User: How can a nanobody grip a surface where charged carboxylates lie among aromatic side chains and exposed strand backbone? The target is an Imm1 family immunity protein from Actinomyces.

Target sequence: MTERKDADMSAKHTVSWDDESGGHDSTESVDTIDLLIRKLNGLSRNCVMIFDDPQTIGVGGGENGKVIVYRTEDGATFYNLIGDQKADGTTELFACGQPGEFPDRTIVDIGIAALAVREFLSGKPSSFVWEMDE

Starting nanobody: EVQLLESGGGEVQPGGSLRLSCAASGFTISDFWMSWYRQAPGKQREWVSTISTSGRIFYAESVKGRFTISRDNAKNTLYLQMSSLRAEDTAVYYCARDLGRGRGIPEGDPDVWGQGTLVTVKP

Co-folded model of the target and the binder:
Amino acid sequence: MTERKDADMSAKHTVSWDDESGGHDSTESVDTIDLLIRKLNGLSRNCVMIFDDPQTIGVGGGENGKVIVYRTEDGATFYNLIGDQKADGTTELFACGQPGEFPDRTIVDIGIAALAVREFLSGKPSSFVWEMDE
Amino acid sequence: EVQLLESGGGEVQPGGSLRLSCAASGFTISDFWMSWYRQAPGKQREWVSTISTSGRIFYAESVKGRFTISRDNAKNTLYLQMSSLRAEDTAVYYCARDLGRGRGIPEGDPDVWGQGTLVTVKP
């Protein structure tokens, strides 16, 4: 069992998230962020963004348990978590206030997204595939 | 030539209604994602509503339940029916054609804009 390091025990993360009453900014533990991600529904709850300067990781969507996950270090270059690399279609999602046709290869289940975010916040090397959005 | 022309703006009392129109020429609106945006004085342009090529409709939380987007494919015209208007709805409203590409950032992908129509909700 990987224990939380001293920084994790005291570390909180700045997070932006939404619900039926609108958008919220707060400082939350990893466990709370995991819960916020798992509550995404693609409607009133369609975005969780975590700011870990200089990096941002965001999870958008939630309709039918489907989300996108993105990262950026500079606000200009973005990377998307890749699910099925062979998928070549698109799905309409409402993600972080953005409706669009998102490539199916960038759409993952909420559970996968939650794991990817937890891994990111732990400081461990990524075990997921990421693709530059270009 | 591709063009979008908004109309229907004006002054209205709080609680009032207006219907905005956006006449499109040079392309067929049902082939594209079509959106409304607005820009209040001194603020950044913000997304209001979108209708996709499949007819699926999306609203910003601030307007949900008060605004209705629709299109008339025979007239090649996009509409925004606004009701229960508030002072904070005062803005220039823009019609936009959108490429519909989902990206990892919370922005639309508009490629054609109209000139805008002013809506003023009196205090």

Advisor: It has to cover nonpolar surface while supplying partners for any polar groups it cuts off from water. All structures here are generated by a model, and the effects on binding are predicted from them rather than measured. I mark target residues as such; all others belong to the binder.

User: What does G108→P do in CDR3?

Advisor: G108 makes a backbone hydrogen bond to target Q98. The substitution is predicted to strengthen binding, and this variant becomes the current lead. Proline rests against target Q98, P106 meets target I68, and G104 gains backbone bonds to target N80 and D133, although W33 loses its bond to target E101. Proline's ring may restrain the loop in a useful shape.

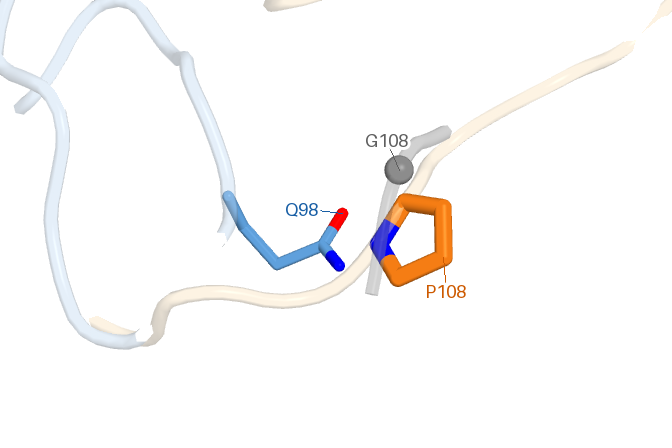
G108→P beside target Q98, with the old residue gray, the new one orange and the target blue. Throughout, dashed lines are the polar contacts of just the one model drawn; the text counts only contacts that most of the models share.

User: And R103→Q/G104→T, in the same loop?

Advisor: R103 forms a salt bridge with target D133, and G104 has those new backbone bonds. The pair ranks worse than the current lead. Q103 makes a backbone bond to target Q98 and T104 touches target Y70 and F78, but P106 leaves target I68 and Y70. Lost charge pairing or disturbed packing could be responsible.

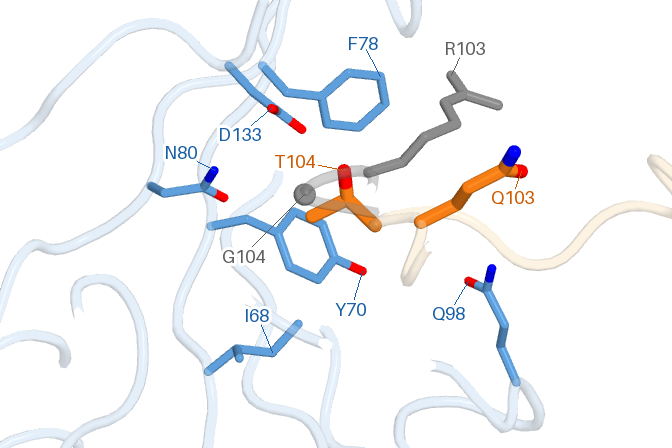
R103→Q/G104→T near target Y70, F78, Q98 and D133, with the old binder overlaid on the new pose.

User: What about S52→A/I105→Y?

Advisor: S52 in CDR2 hydrogen-bonds to target E92, while I105 in CDR3 lies against target Y70 and F78. The ranking is essentially unchanged, so the current lead stays. Alanine gives up the bond, and tyrosine keeps both aromatic neighbors and reaches target D133. That added contact might offset losses here and elsewhere.

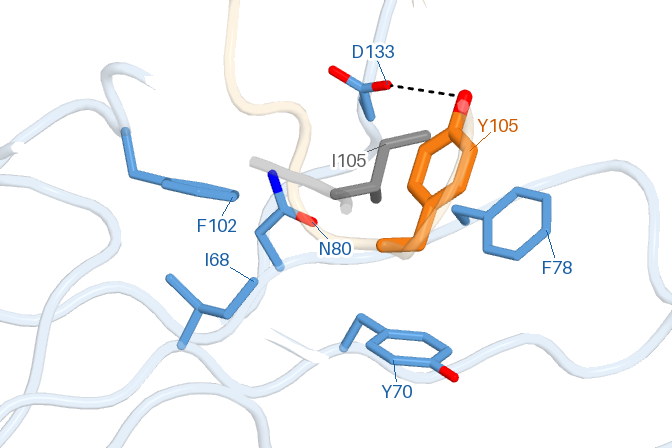
I105→Y among target Y70, F78 and D133.

User: How does G100→M/P108→E fare?

Advisor: G100 in CDR3 pairs backbone to backbone with target E101, and P108 rests on target Q98. The modelled interface deteriorates. Methionine preserves the pairing and touches target P99, but glutamate only grazes target Q98, and P106 loses target I68 and Y70. Removing proline may loosen the loop, though methionine could share the blame.

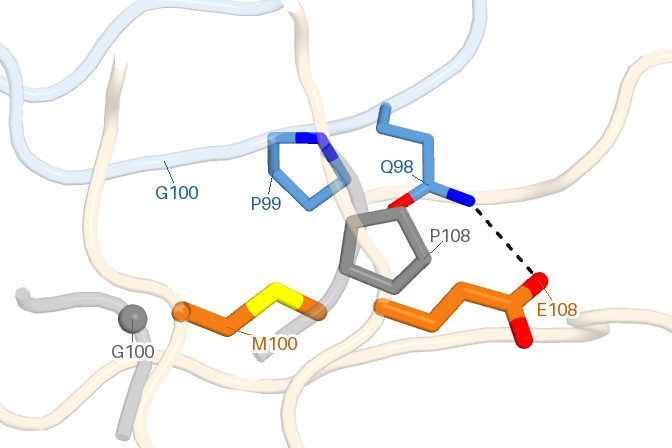
G100→M/P108→E beside target Q98, P99 and G100.

User: What happens with E107→V alone?

Advisor: E107 in CDR3 only brushes target Q98. The variant ranks about the same and is not kept. Valine is equally peripheral, which suggests that the charge here matters little.

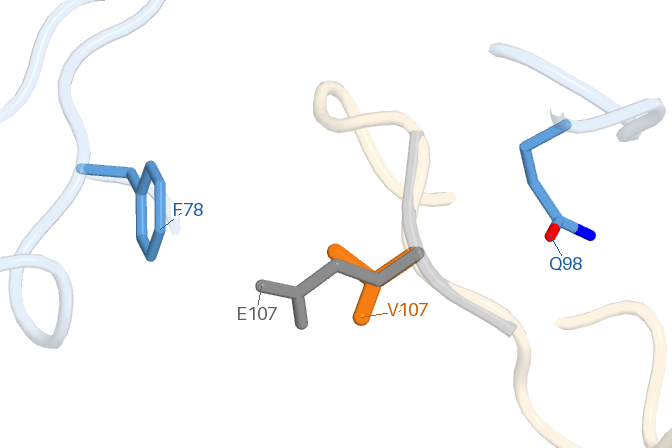
E107→V with target F78 and Q98.

User: And T50→E/P106→M?

Advisor: T50 in CDR2 touches target P99, while P106 nestles among target I68, Y70, A95, C96, Q98 and F102. This pair is strongly disfavored by the calculation. No reliable pose emerges, so the new contacts are unknown. Burying a charge or replacing a compact ring with a long chain could each be costly.

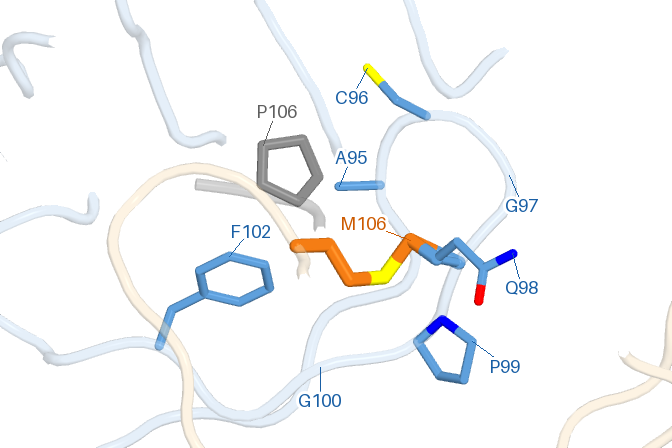
P106→M near target A95, C96, Q98 and F102.

User: What does F58→W/R103→S change?

Advisor: F58 in CDR2 covers target F94 and P99, and R103 pairs with target D133. The modelled interface improves, making this the current lead. Tryptophan keeps both contacts and extends to target E92, while serine makes only glancing ones. The broader ring plausibly helps, though its effect is not isolated.

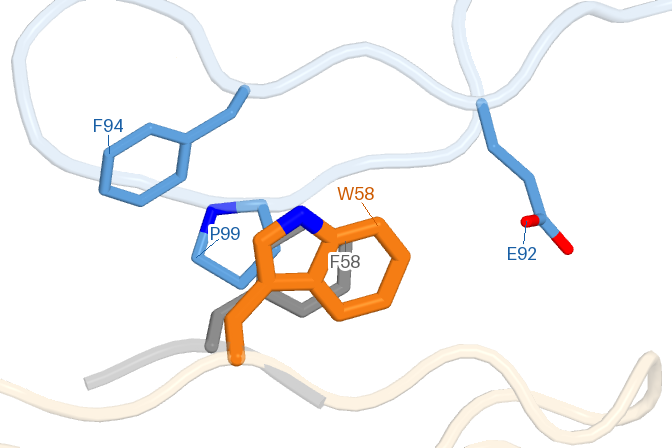
F58→W against target E92, F94 and P99.

User: How about G104→L/P110→I in CDR3?

Advisor: G104 makes backbone bonds to target N80 and D133; P110 has no consistent partner. The variant is predicted to bind more tightly, and both substitutions carry forward. The pose shifts, placing leucine among target V59, G60, I68, Y70, A95, C96 and F102, while P106 leaves target I68 and Y70. G100 and G102 pair with the backbone of target E101. Since I110 also lacks a steady contact, leucine's nonpolar burial is the likelier explanation.

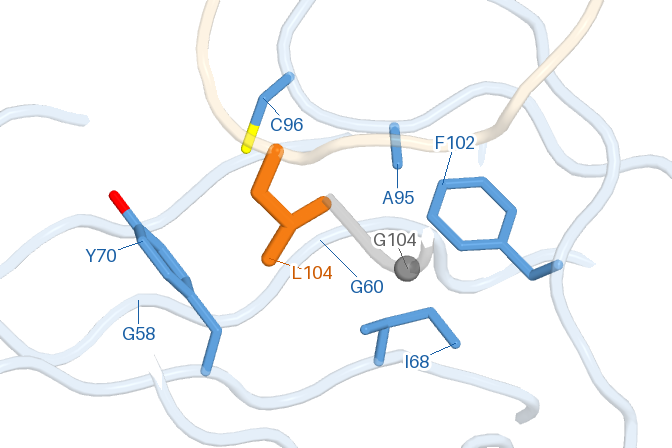
G104→L among target I68, Y70, C96 and F102, with the old binder overlaid on the new pose.

User: And S103→W?

Advisor: In the current lead, S103 makes a backbone bond to target Q98. Tryptophan is predicted to weaken binding. It reaches target F78 and D133, but L104 loses target V59 and G60. Accommodating the large ring may pull its neighbor partly out of place.

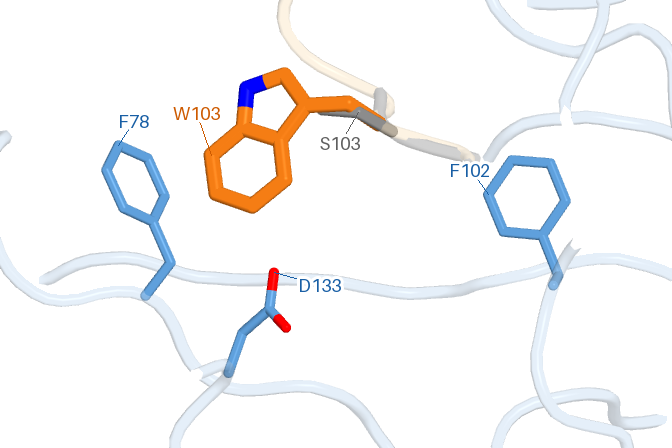
S103→W near target F78, F102 and D133.

User: What comes of L104→H/P108→L?

Advisor: L104 occupies the nonpolar patch around target I68 and F102, while P108 now just skims target Q98. The variant ranks worse. Histidine retains only target C96, L108 finds no steady partner, and G102 loses its backbone bond. A polar ring probably suits that patch poorly, and losing proline may add to the cost.

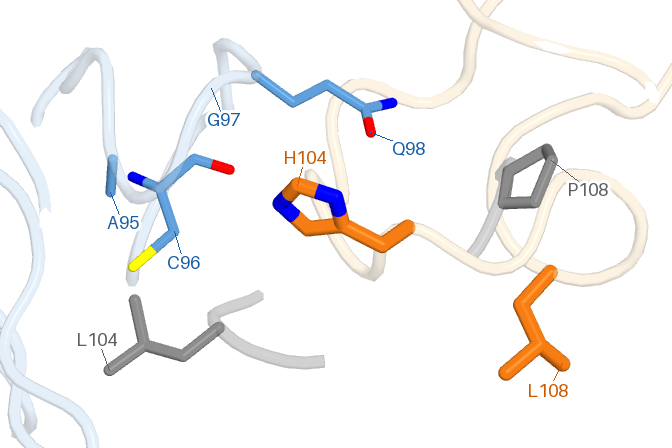
L104→H/P108→L near target C96 and Q98, with the old binder overlaid on the new pose.

User: What about W58→F/G102→L?

Advisor: W58 spans target E92, F94 and P99, and G102 in CDR3 bonds to the backbone of target E101. The variant is predicted to bind much more weakly. Phenylalanine no longer reaches target E92, and leucine trades the backbone bond for marginal contacts. Both losses may contribute; glycine can adopt backbone angles that strain leucine.

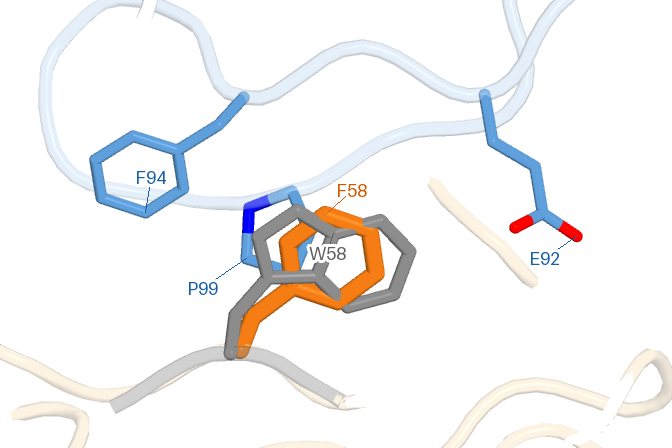
W58→F beside target E92, F94 and P99.

User: How does W33→Y/G100→N compare?

Advisor: W33 in CDR1 lies across target E92, P99, G100 and E101, and the binder's G100 pairs with target E101. This combination is disfavored by the calculation. Tyrosine hydrogen-bonds to target E92 but loses target P99, while asparagine touches target G100 without the old pairing. The pose shifts and L104 leaves target V59, G60 and I68, so the cost may partly lie there.

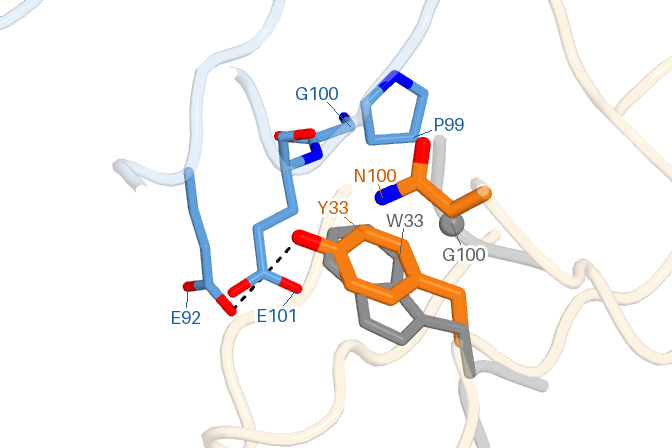
W33→Y/G100→N beside target E92, P99, G100 and E101.

User: And W58→Y/G100→N?

Advisor: W58 starts on target E92, F94 and P99, with G100 bonded to target E101. The modelled interface deteriorates. Tyrosine covers target F94 and P99 and bonds to target E92, and asparagine bonds to the backbone of target E101. However, the pose shifts, G102 loses its pairing, and L104 moves toward target P103 and D133. Both asparagine variants move L104 this way, suggesting that N100 redirects the loop.

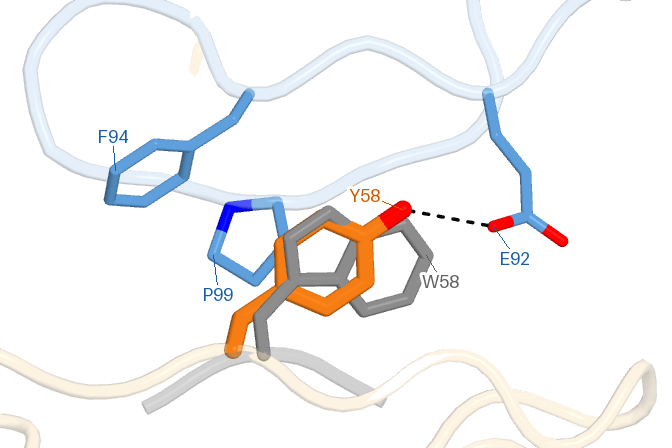
W58→Y against target E92, F94 and P99.

User: What does T50→Y do alone?

Advisor: T50 sits against target P99. Tyrosine ranks worse, leaving the current lead in place. It touches the same proline, and W33 gains a bond to target E101, so the contacts do not explain the result.

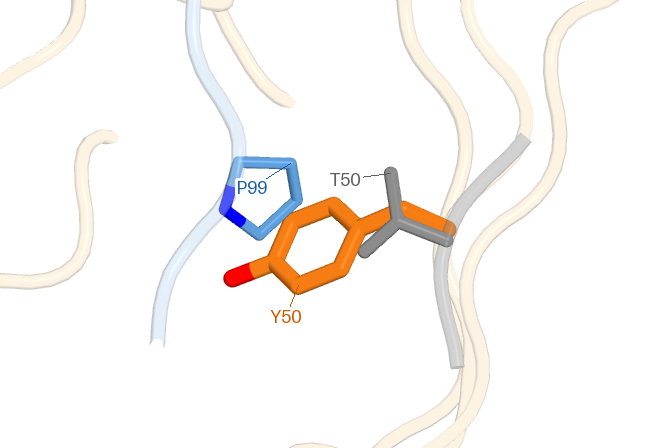
T50→Y beside target P99.

User: What about T50→Y/L104→G/E107→L?

Advisor: T50 touches target P99, L104 fills the nonpolar patch, and E107 grazes target Q98. The combination is favored by the calculation and becomes the current lead.

In a shifted pose, Y50 adds a hydrogen bond to target Q98, G104 makes a backbone bond to target N80, and L107 stays peripheral. Framework W47 bonds to the backbone of target G97, and R101 forms a salt bridge with target D133, although both backbone pairings with target E101 disappear. P106 now occupies much of leucine's former patch. Because T50→Y alone ranks worse, its value appears to depend on its partners; removing leucine from position 104 may permit a pose that suits tyrosine.

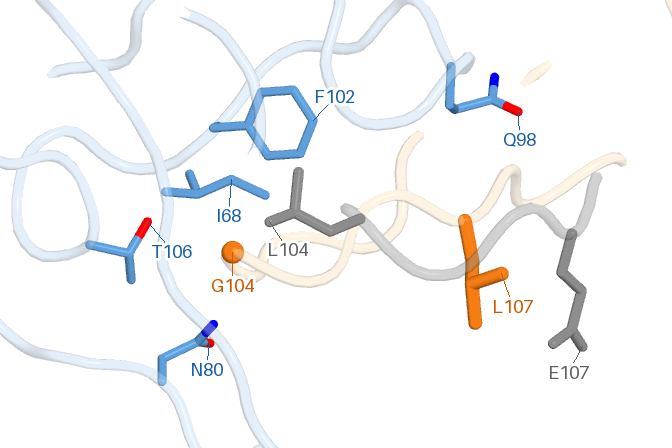
L104→G/E107→L near target I68, N80, Q98 and F102, with the old binder overlaid on the new pose.

User: How does I105→Y/P106→F/P108→G fare?

Advisor: I105 contacts target Y70, F78, N80 and D133; P106 contacts target I68, Y70, A95, C96 and F102; and P108 touches target Q98. The modelled interface deteriorates sharply. Tyrosine loses target N80, phenylalanine keeps only target Y70 and C96, and glycine makes a backbone bond to target Q98. The R101 salt bridge also goes. Removing two prolines probably costs both fit and rigidity, though the three effects cannot be separated.

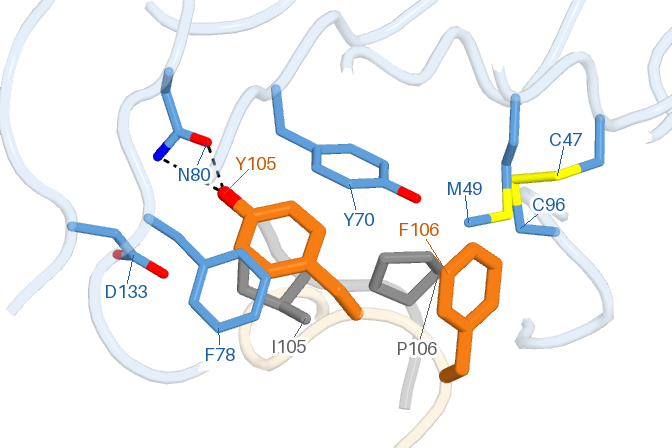
I105→Y/P106→F near target Y70, F78, C96 and D133, with the old binder overlaid on the new pose.

User: And Y50→T/W58→F/I105→R?

Advisor: Y50 engages target Q98 and P99, W58 covers target E92, F94 and P99, and I105 meets target Y70, F78, N80 and D133. The variant ranks far worse. Threonine loses the bond to target Q98, and phenylalanine loses target E92. Arginine keeps target F78 and pairs with target D133, but R101 loses that partner. One salt bridge merely replaces another, which probably leaves the lost packing uncompensated.

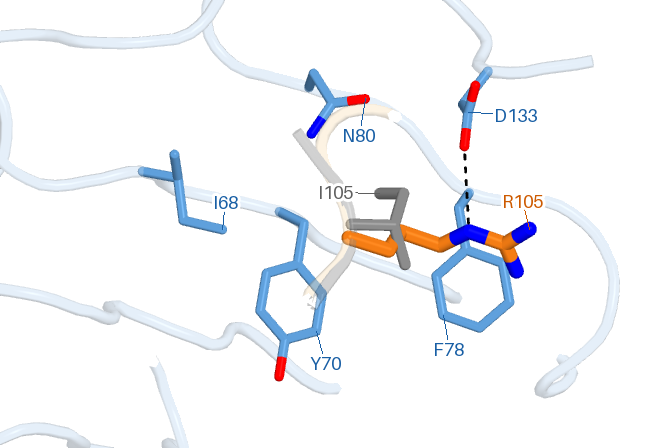
I105→R among target Y70, F78, N80 and D133.

User: Which design ranks best overall?

Advisor: The one carrying T50→Y/F58→W/R103→S/E107→L/G108→P/P110→I relative to the start. It ranks far better than the starting nanobody, and its interface is predicted with confidence.

Final sequence: EVQLLESGGGEVQPGGSLRLSCAASGFTISDFWMSWYRQAPGKQREWVSYISTSGRIWYAESVKGRFTISRDNAKNTLYLQMSSLRAEDTAVYYCARDLGRGSGIPLPDIDVWGQGTLVTVKP

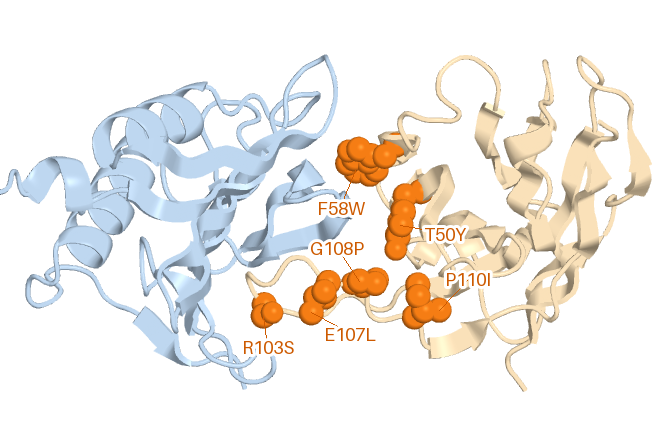
The whole final complex, with the target pale blue, the binder pale orange and side chains that differ from the start as orange spheres.

User: What does this target want from a binder?

Advisor: The predictions favor aromatic cover around target F94 and P99, supplied by W33, W47, Y50 and W58, with tyrosine at 50 favored only alongside the CDR3 changes. Polar partners meet the acids: S52 and S54 at target E92, R56 at target E63, and R101 and S103 at target D133.

In CDR3, they favor compact nonpolar side chains: I105 against target Y70 and F78, P106 in the patch around target I68 and F102, and P108 beside target Q98. Position 104 takes leucine or glycine depending on the pose, while 107 and 110 make little direct contact.

They disfavor tryptophan at 103, and variants that replace G100 or G102, shrink W33 or W58, or remove P106 or P108. Most of that evidence comes from combined substitutions, so each position is best judged together with its neighbors.